Q: The target is a putative PIN-family toxin component of a toxin-antitoxin system, or one domain of it: MRIFLDTNVLASALGTRGLCEDVLRETLASHELIISKALLRELERVLVKKFKVPTAIVDNAIAFLKQASTEANHKSSMKIPIHDKDDIIILSDAIEGNTGLFVTGDKELLELKKIDKMKVLSPREYWNYLKKR

The starting binder is an antibody Fv: VH: EVQLVESGGGLVQPGGSLRLSCAASGFTIDDSLMHWVRQAPGKGLEWVAGIYTPSDNTYYADSVKGRFTISADTSKNTAYLQMNSLRAEDTAVYYCARDLNPSVLAFGYWGQGTLVTVSS VL: DIQMTQSPSSLSASVGDRVTITCRASQFVTNNALAWYQQKPGKAPKLLIYGASTLQSGVPSRFSGSGSGTDFTLTISSLQPEDFATYYCQQFLFYMWTFGQGTKVEIK

Co-folded model of the target and the binder:
């Protein structure tokens, strides 16, 4: 399955210990993680500013994700009925990558449930999917 | 020249406390990732704790989390390890270390170590 | 957590021998998060190699590092008397720093 974890899910997985860390490890072991340039830029900012991670550690994490994941970047923005323009960019990247599951904690995105063939799941819903496999 | 000098080791009973110091010279610790690494007698190296001095963000090994506290005083150019609730398995030589430079996280500089013995 | 396993745990060798020490990670490690250290008895460790393959300043060219992903190698092309020591690999990919258990190189 092709999986896209949004910025805050990835930042939590890389910046703290807990469920999100386990989610990332299982995704890399059993599935294909999809990333984009826009995702990685936002992740870098969040890790430095919100999580106070040293820049050299952030650089190592970004290099790791590039080697462990498949990169996809949208060519044109999709029309999606949501307010946040940055989220439209990330969702367009995920669609370009033929993502099956998009994982987010954002309630507005979760209300979409599905975009084309891509299902939108919470981290809890995705964890339940991982445990079934 | 860069130097790291540890002090504060000694003999302590189980459940006791010690505070280790790492005095730095030849550089200022105000933009450094500083670490404590321990080595039990006849055993390998174990990373214990780290501090990123610009943000005071701290990192701990699971084996010491909740018992040890790393800190830094940039005005004294010194890092510290406060060790509480000490156990026999904490007996080790404790080294202070620093990253090679801001772009390379390998431990380029090490102190001589200070011995901590936890024994009844 | 990433576990680092070194092989062998110890070895005996003669001056002039080619020595190879391996380090296996339990998951993928980028080369810029992999280092090697030398430690002699009663002394602090000394950085030999960072970035998996870059020699630290002052380290003799007989030392080399190679590998990627989960398998990394330290090689001493012609062992010298001063190289009898314990060698450690280390990963620091994320906010956790993990050493291998060490490889002791002894005189045969």
């Amino acid at each position: 399955m092709r999986i896209f974890l949004d910025t805050n899910v990835l930042a939590s997985a890389l910046g703290t210990r807990g469920l999100c860390e386990d989610v990332l490890r299982e995704t890399l072991a059993s599935h294909e993680l999809i990333i984009s340039k826009a995702l990685l830029r936002e992740l870098e900012r969040v890790l430095v500013k919100k999580f106070k991670v040293p820049t050299a550690i952030v650089d190592n994490a970004i290099a790791f994700l590039k080697q462990a994941s498949t990169e996809a970047n949208h060519k044109s923005s999709m029309k999606i009925p949501i307010h946040d323009k940055d989220d439209i960019i990330i969702l367009s990247d995920a669609i370009e990558g033929n993502t099956g599951l998009f994982v987010t904690g954002d309630k507005e995105l979760l209300e979409l449930k599905k975009i084309d063939k891509m299902k939108v799941l919470s981290p809890r819903e995705y964890w339940n999917y991982l445990k079934k496999r | 020249e860069v130097q790291l000098v540890e002090s504060g080791g000694g003999l302590v009973q189980p459940g006791g406390s010690l505070r280790l110091s790492c005095a730095a010279s030849g550089f200022t610790i105000d933009d450094s990732l500083m670490h404590w690494v321990r080595q039990a007698p006849g055993k390998g190296l174990e990373w214990v704790a780290g501090i990123y001095t610009p943000s005071d963000n701290t990192y701990y090994a699971d084996s010491v989390k909740g018992r040890f506290t790393i800190s830094a005083d940039t005005s004294k150019n010194t890092a510290y390890l406060q060790m509480n609730s000490l156990r026999a398995e904490d007996t080790a030589v404790y080294y202070c270390a620093r990253d090679l430079n801001p772009s390379v996280l390998a431990f380029g500089y090490w102190g001589q170590g200070t011995l901590v013995t936890v024994s009844s | 957590d990433i576990q680092m396993t070194q092989s062998p745990s110890s070895l005996s060798a003669s001056v002039g021998d080619r020595v190879t020490i391996t380090c296996r990670a339990s998951q993928f490690v980028t080369n810029n998060a992999l280092a090697w250290y030398q430690q002699k008895p009663g002394k602090a460790p000394k950085l030999l190699i960072y970035g998996a393959s870059t020699l630290q300043s002052g380290v003799p060219s007989r030392f080399s590092g190679s590998g990627s992903g989960t398998d990394f190698t330290l090689t001493i092309s012609s062992l010298q008397p001063e190289d009898f020591a314990t060698y450690y690999c280390q990963q620091f990919l994320f906010y956790m720093w993990t050493f291998g258990q060490g490889t002791k190189v002894e005189i045969k």

Where does it sit?

A: On a largely helical surface that includes the target's Leu14, Gly15 and much of the stretch from Phe51 to Gln67. Numbering is sequential along each chain; binder residues are marked VH or VL, and unmarked residues are the target's. All structures and binding effects here are computed estimates, untested by experiment. Each design modifies the reference, the best binder so far, and only improvements carry forward.

Q: VH Ser55 grazes Lys52, VL Ala33 grazes Asn60, and VL Phe94 packs against Leu14, Ala61 and Phe64. True or false: VH Ser55Gln + VL Ala33Gly + VL Phe94Leu binds less tightly than the start.

A: False; it is predicted to bind more tightly and becomes the reference. VH Gln55 hydrogen-bonds to the Phe51 backbone, VL Leu94 gives up Leu14, and VL Asn32 now packs against Asn60. VL Gly33 may let its neighbor settle closer, though no mutation is isolated.

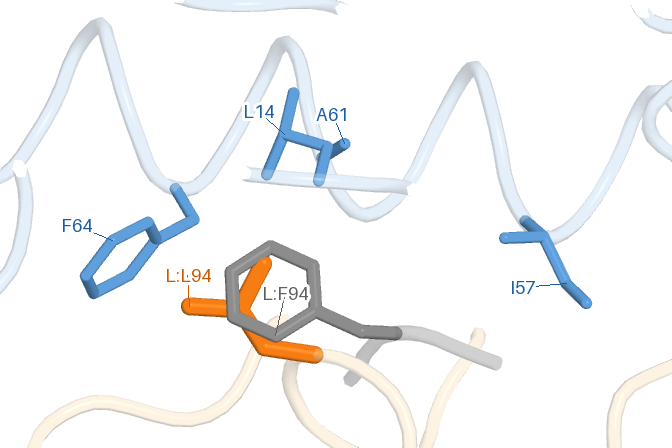
VL Phe94Leu beside Leu14, Ala61 and Phe64, with the old side chain gray, the new one orange and target residues blue. Here and below, any dashes link polar atoms that lie close in one sampled model; some don't hold up in repeat predictions, and the text doesn't count them.

Q: VH Tyr52 bonds to the Lys52 backbone and rests on Pro54. VH Leu105 and VL Phe92 both touch Ile57 and Asn60, and VL Leu94 meets Ala61 and Phe64. What should VH Tyr52Phe + VH Leu105Ile + VL Phe92Tyr + VL Leu94Lys do?

A: It is expected to diminish binding greatly. No reliable complex emerges; placing lysine's charge against a hydrophobic patch is one plausible cause.

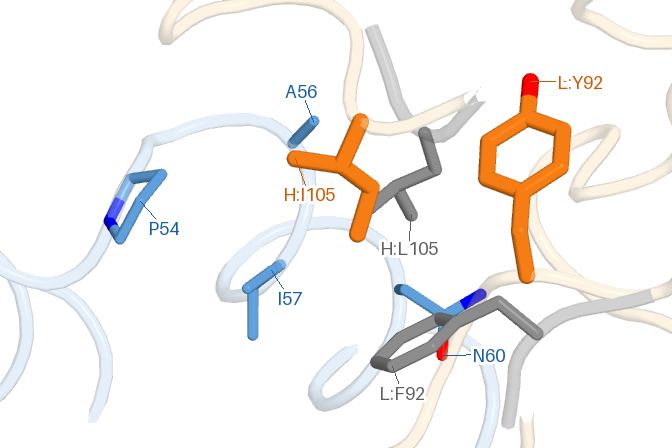
VH Leu105Ile and VL Phe92Tyr overlaid on the reference pose near Ala56, Ile57 and Asn60.

Q: VH Gln55 bonds to the Phe51 backbone, while VL Leu93 and VL Leu94 share Phe64. Following VH Gln55Ser + VL Leu93Asn + VL Leu94Phe, how does binding compare?

A: It is predicted to be comparable, so the reference stays. VH Ser55 bonds to the Lys52 backbone and VL Phe94 regains Leu14, but polar VL Asn93 leaves Phe64. Gains and losses may cancel.

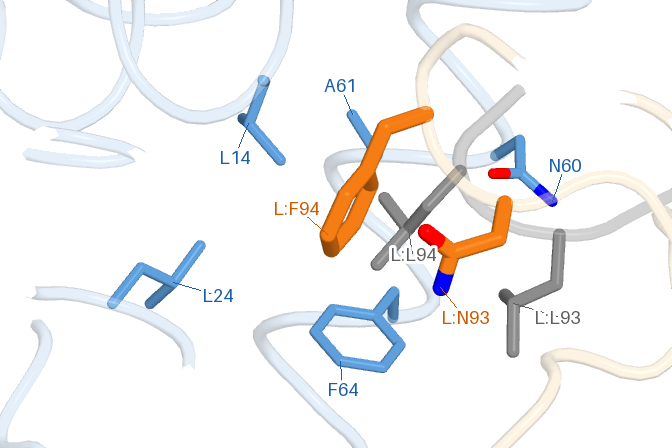
VL Leu94Phe and VL Leu93Asn near Leu14 and Phe64.

Q: VH Ser103 skims Ala56, VL Asn32 bonds to Asn60 and the Ala56 backbone, and VL Leu94 touches Ala61 and Phe64. Does VH Ser103Glu + VL Asn32Asp + VL Leu94Tyr raise, lower or preserve binding?

A: It lowers predicted binding. VL Tyr94 reaches Leu14 and Leu24, but VH Tyr52 and VH Gln55 lose their backbone bonds. VL Asp32 loses the Ala56 bond, perhaps because aspartate cannot donate to a carbonyl.

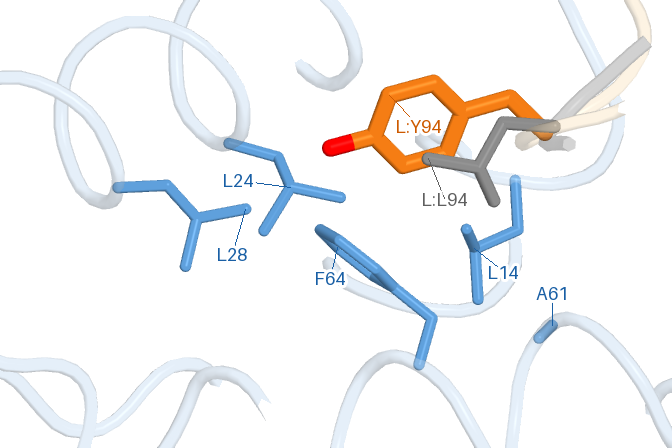
VL Leu94Tyr among Leu14, Leu24 and Phe64.

Q: VH Gln55 bonds to the Phe51 backbone; VH Ile29, VH Pro54 and VH Ala106 make no lasting contact. Would VH Ile29Phe + VH Pro54Ala + VH Gln55Ser + VH Ala106Gly hold the target more firmly?

A: Yes, by prediction, and it becomes the reference. VH Ser55 bonds to the Lys52 backbone, VH Pro102 pairs backbones with Thr55, and VL Thr30 gains Phe64, though some other contacts lapse. The other three mutations remain clear of the target and may act through loop shape.

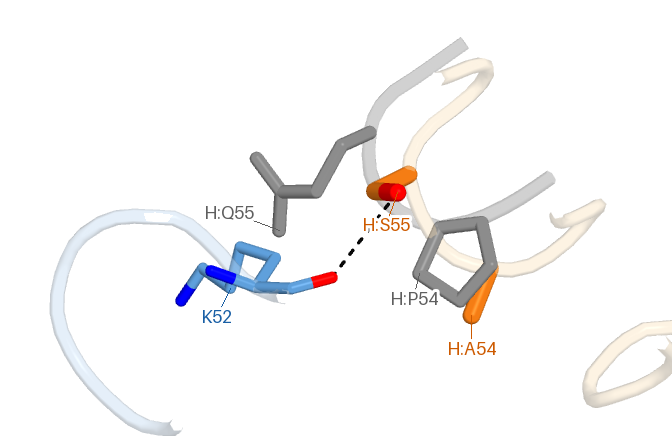
VH Gln55Ser and VH Pro54Ala near Lys52, with the earlier binder overlaid on this design's pose.

Q: VL Leu94 now touches only Phe64. VL Tyr95 bonds to the Leu14 backbone and packs against Leu14 and Ile57. Would VL Leu94Phe + VL Tyr95Arg make the binder better?

A: Probably, yes; predicted binding improves, making this the reference. VL Phe94 spans Leu14, Leu24, Arg25 and Phe64, while VL Arg95 lies along Gly15 and Thr16, bonding to the Gly15 backbone. The ring plausibly fills the hydrophobic patch better in this setting, but the pair shares the credit.

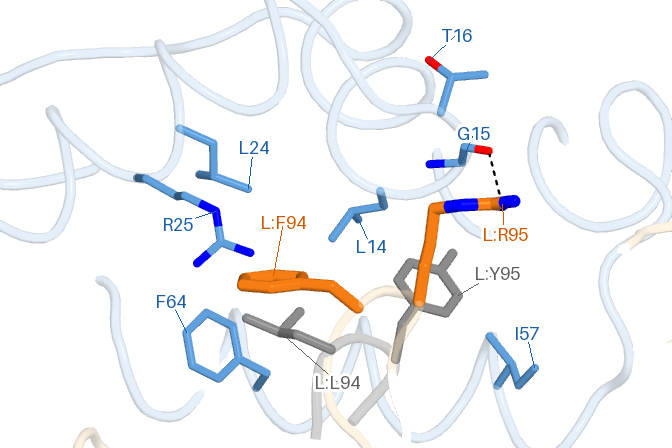
VL Tyr95Arg and VL Leu94Phe with Leu14, Gly15, Thr16, Leu24, Arg25 and Phe64.

Q: VH Ser103 skims Thr55 and Ala56, and VL Phe94 covers that patch. True or false: VH Ser103His + VL Phe94Tyr binds less tightly than the reference.

A: False; predicted binding is roughly equal, so the reference stands. VH His103 packs against Thr55, VL Tyr94 keeps the patch except Leu24, and VL Arg95 trades its Gly15 bond for a salt bridge with Glu21. Either aromatic ring seems to fit.

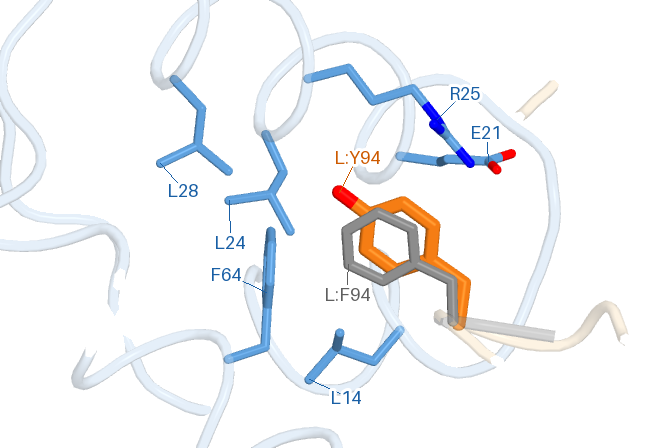
VL Phe94Tyr near Leu14, Leu24, Arg25 and Phe64.

Q: VH Leu33 brushes Pro54 and Ile57, VH Tyr52 rests on Pro54, and VL Gly33 grazes Asn60. What is the effect of VH Leu33Trp + VH Tyr52Ala + VL Gly33Lys?

A: It is expected to diminish binding sharply. The binder's placement becomes uncertain; the two larger side chains may crowd the loops, while alanine removes the ring covering Pro54.

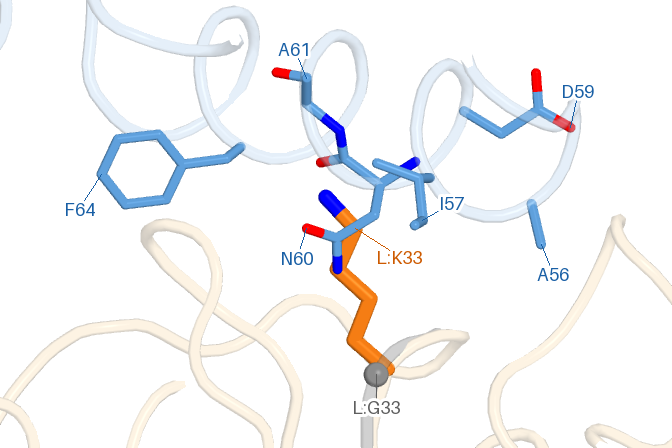
VL Gly33Lys overlaid on the reference pose near Ala56, Ile57 and Asn60.

Q: VH Pro102 pairs backbones with Ala56, VH Leu105 touches Ala56 and Asn60, VL Arg95 follows Gly15 and Thr16, and VL Met96 grazes Arg17. After VH Pro102Ser + VH Leu105Pro + VL Arg95Tyr + VL Met96Ala, how does binding compare?

A: It is predicted to be far worse. VH Ser102 keeps the backbone pairing and VL Tyr95 returns to Leu14, but VH Pro105 loses Asn60 and VL Ala96 touches nothing steadily. These shifts hardly explain so large a drop; moving a proline may strain CDR-H3.

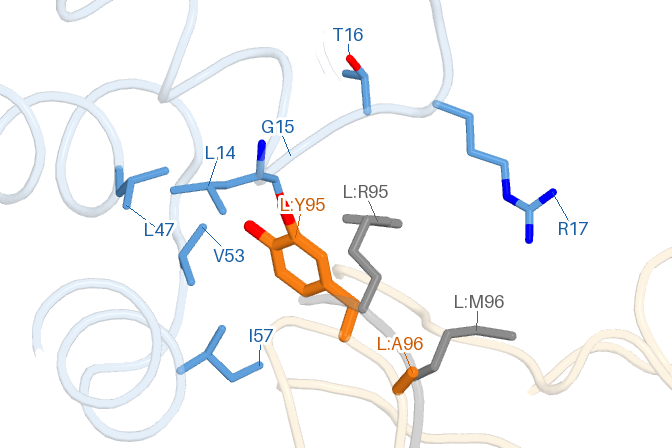
VL Arg95Tyr and VL Met96Ala near Leu14, Gly15, Thr16 and Arg17.

Q: VH Tyr52 covers Pro54, VH Ser55 bonds to the Lys52 backbone, and VH Ser103 skims Thr55 and Ala56. Does VH Tyr52Trp + VH Ser55Gln + VH Ser103Met raise, lower or preserve binding?

A: It lowers it in the prediction. VH Trp52 still covers Pro54 and VH Met103 packs against Thr55, but VH Gln55 makes no hydrogen bond and VH Asn57 loses its bond to Phe51. Added bulk may push CDR-H2 off the target's backbone.

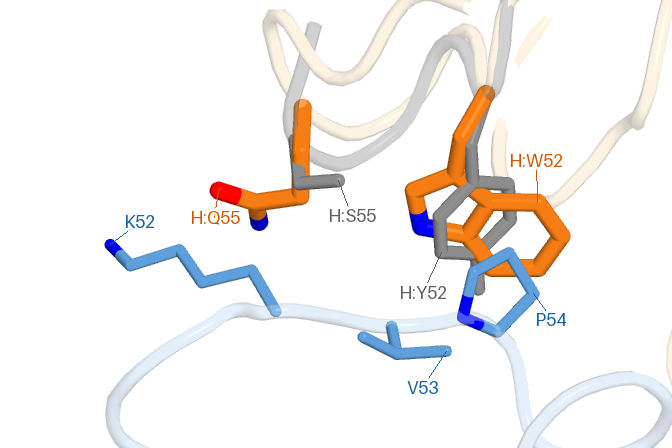
VH Tyr52Trp and VH Ser55Gln beside Lys52, Val53 and Pro54.

Q: VH Tyr52 covers Pro54, VH Asn57 bonds to the Phe51 and Lys52 backbones, VL Leu93 touches Phe64, and VL Phe94 fills its patch. Would VH Tyr52Arg + VH Asn57Glu + VL Leu93Phe + VL Phe94Ile hold on more firmly?

A: No, predicted binding is much weaker. VH Arg52 bonds to the Lys52 backbone and VL Phe93 keeps Phe64, but VH Glu57 loses both bonds and VL Ile94 retains only Leu14. Weakening two separate footholds probably accounts for it.

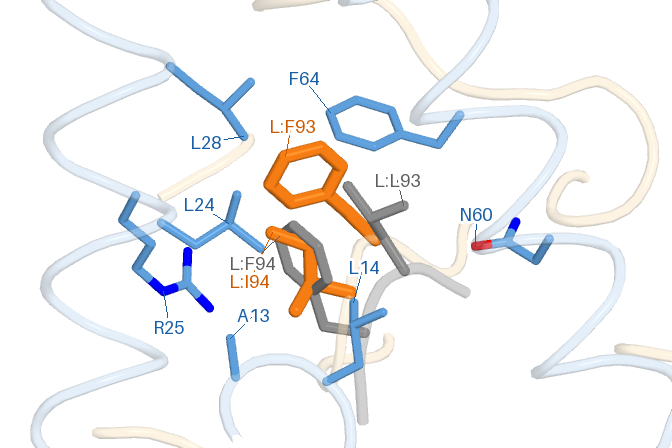
VL Phe94Ile and VL Leu93Phe near Leu14, Leu24, Arg25 and Phe64.

Q: VH Tyr52 covers Pro54, VH Val104 grazes Ala56, VL Leu93 touches Phe64, and VL Arg95 bonds to Gly15. Would VH Tyr52Lys + VH Val104Ile + VL Leu93Tyr + VL Arg95Thr be better?

A: Probably not; it looks worse in the model. VL Tyr93 keeps Phe64, but VL Thr95 only brushes the target. VH Lys52 bonds to the target's Lys52 backbone while VH Ser55 and VH Asn57 let go of it, likely a poor trade.

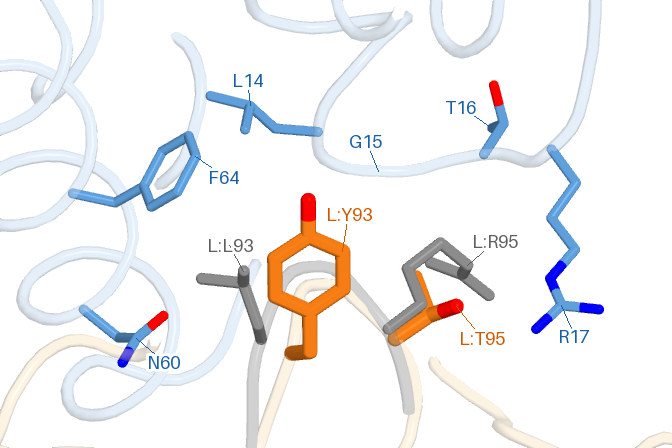
VL Arg95Thr and VL Leu93Tyr near Leu14, Gly15, Thr16 and Phe64.

Q: VH Tyr52 covers Pro54, VL Asn32 and the VL Phe92 backbone both bond to Asn60, and VL Met96 grazes Arg17. True or false: VH Tyr52Leu + VL Asn32Glu + VL Phe92Trp + VL Met96Glu binds less tightly.

A: True, far less by prediction. No dependable binding arrangement appears. Extra bulk around Asn60, with a negative charge near Asp59, could be responsible.

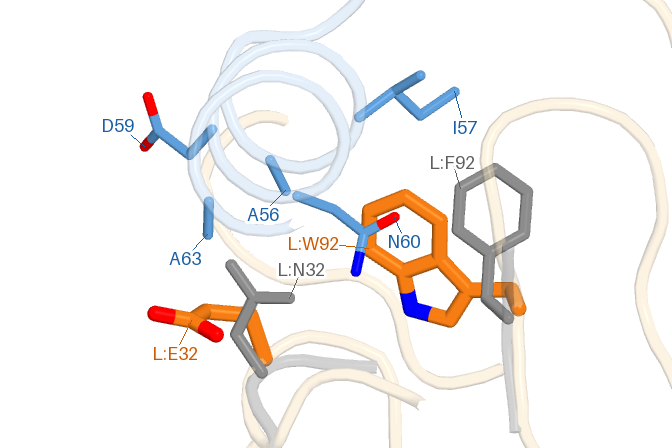
VL Phe92Trp and VL Asn32Glu near Ile57, Asp59 and Asn60.

Q: VH Ser103 skims Thr55 and Ala56, and VL Arg95 bonds to the Gly15 backbone. What should VH Ser103Glu + VL Arg95Asn do?

A: It is expected to have little effect, leaving the reference in place. VH Glu103 packs against Thr55 and VL Asn95 bonds to the Leu14 backbone, suggesting that arginine's charge is dispensable.

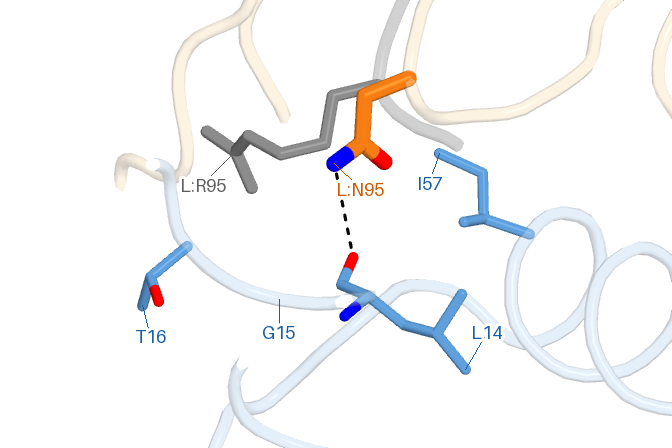
VL Arg95Asn beside Leu14, Gly15 and Thr16.

Q: VH Tyr59 touches Ile57, VH Leu105 meets Ala56 and Asn60, and VL Phe28 covers Phe64 and Gln67. VL Thr30 bonds to Asn60 and touches Ala63 and Phe64. After VH Tyr59Lys + VH Leu105Tyr + VL Phe28Arg + VL Thr30Asp, how does binding compare?

A: It is predicted to be much worse. The complex is too uncertain to read contacts from, but charges replace side chains that packed against a largely nonpolar helix face, a likely cost.

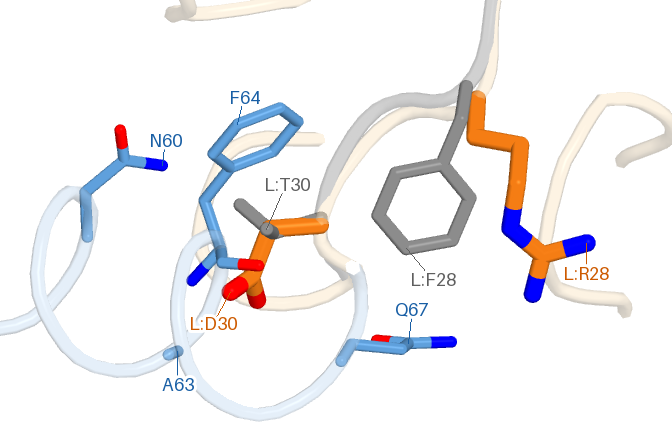
VL Thr30Asp and VL Phe28Arg overlaid on the reference pose near Asn60, Ala63, Phe64 and Gln67.

Q: VH Ser55 bonds to Lys52, VL Phe28 covers Phe64 and Gln67, and VL Asn32 and VL Phe92 hold Asn60. Does VH Ser55Gly + VL Phe28Leu + VL Asn32Arg + VL Phe92Trp raise, lower or preserve binding?

A: It lowers predicted binding greatly. The new VL side chains touch more of the helix, yet VL Arg32 loses the Asn60 bond, VH Gly55 loses contact, and VH Asn57 releases Lys52. Broader packing apparently cannot replace those hydrogen bonds.

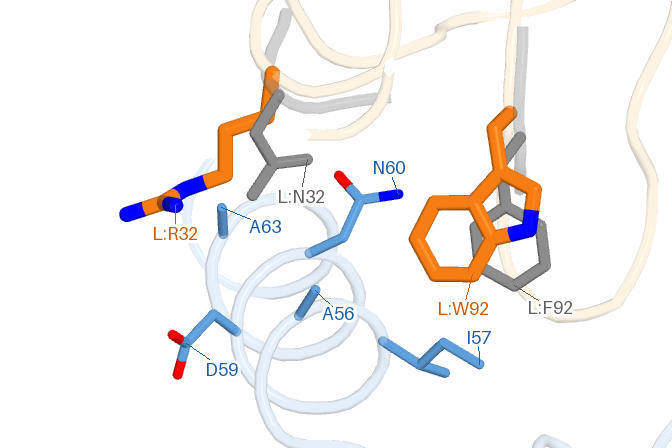
VL Phe92Trp and VL Asn32Arg near Ala56, Ile57, Asp59 and Asn60.

Q: VH Ser55 bonds to Lys52, while VL Phe28 and VL Phe94 both pack against Phe64. Would VH Ser55Arg + VL Phe28Trp + VL Phe94Ser hold on more firmly?

A: No, much less firmly by prediction. The binder finds no convincing position. Serine would leave the hydrophobic patch unfilled, and arginine may repel Lys52.

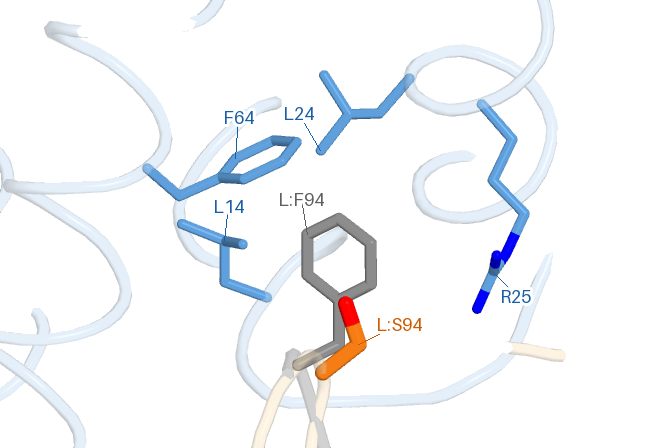
VL Phe94Ser overlaid on the reference pose near Leu14, Leu24, Arg25 and Phe64.

Q: Which design is best overall?

A: The one completed by VL Leu94Phe + VL Tyr95Arg, predicted to bind far better than the start, with a confidently modeled interface. Its net mutations are VH Ile29Phe + VH Pro54Ala + VH Ala106Gly + VL Ala33Gly + VL Tyr95Arg, since VH Ser55 and VL Phe94 are restored.

Its sequence is: VH: EVQLVESGGGLVQPGGSLRLSCAASGFTFDDSLMHWVRQAPGKGLEWVAGIYTASDNTYYADSVKGRFTISADTSKNTAYLQMNSLRAEDTAVYYCARDLNPSVLGFGYWGQGTLVTVSS VL: DIQMTQSPSSLSASVGDRVTITCRASQFVTNNGLAWYQQKPGKAPKLLIYGASTLQSGVPSRFSGSGSGTDFTLTISSLQPEDFATYYCQQFLFRMWTFGQGTKVEIK

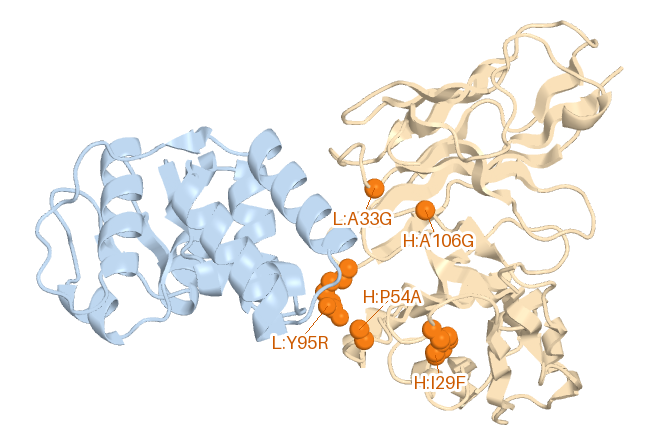
The whole final complex, with the target pale blue, the binder pale orange and side chains differing from the start as orange spheres.

Q: What does this target want from a binder?

A: The predictions favor hydrophobic cover around Phe64, from VL Phe28, VL Leu93 and an aromatic ring at VL 94 that also reaches Leu14. Ile57 takes packing from VH Tyr59, VL Phe92 and VL Trp97, Ala56 from VH Leu105, and Pro54 from VH Tyr52.

They also favor small, neutral hydrogen-bonding side chains: VH Ser55 and VH Asn57 for the Phe51 and Lys52 backbone, and VL Thr30 and VL Asn32 for Asn60. VL 95 suits arginine or asparagine, bonding to the backbone at Gly15 or Leu14, and VH 103 appears tolerant.

They disfavor charges on the nonpolar patches, crowding around Asn60, and replacing VH Tyr52, VH Leu105, VL Phe28 or VL Phe92. Because mutations always come in groups here, each single-position preference remains an inference.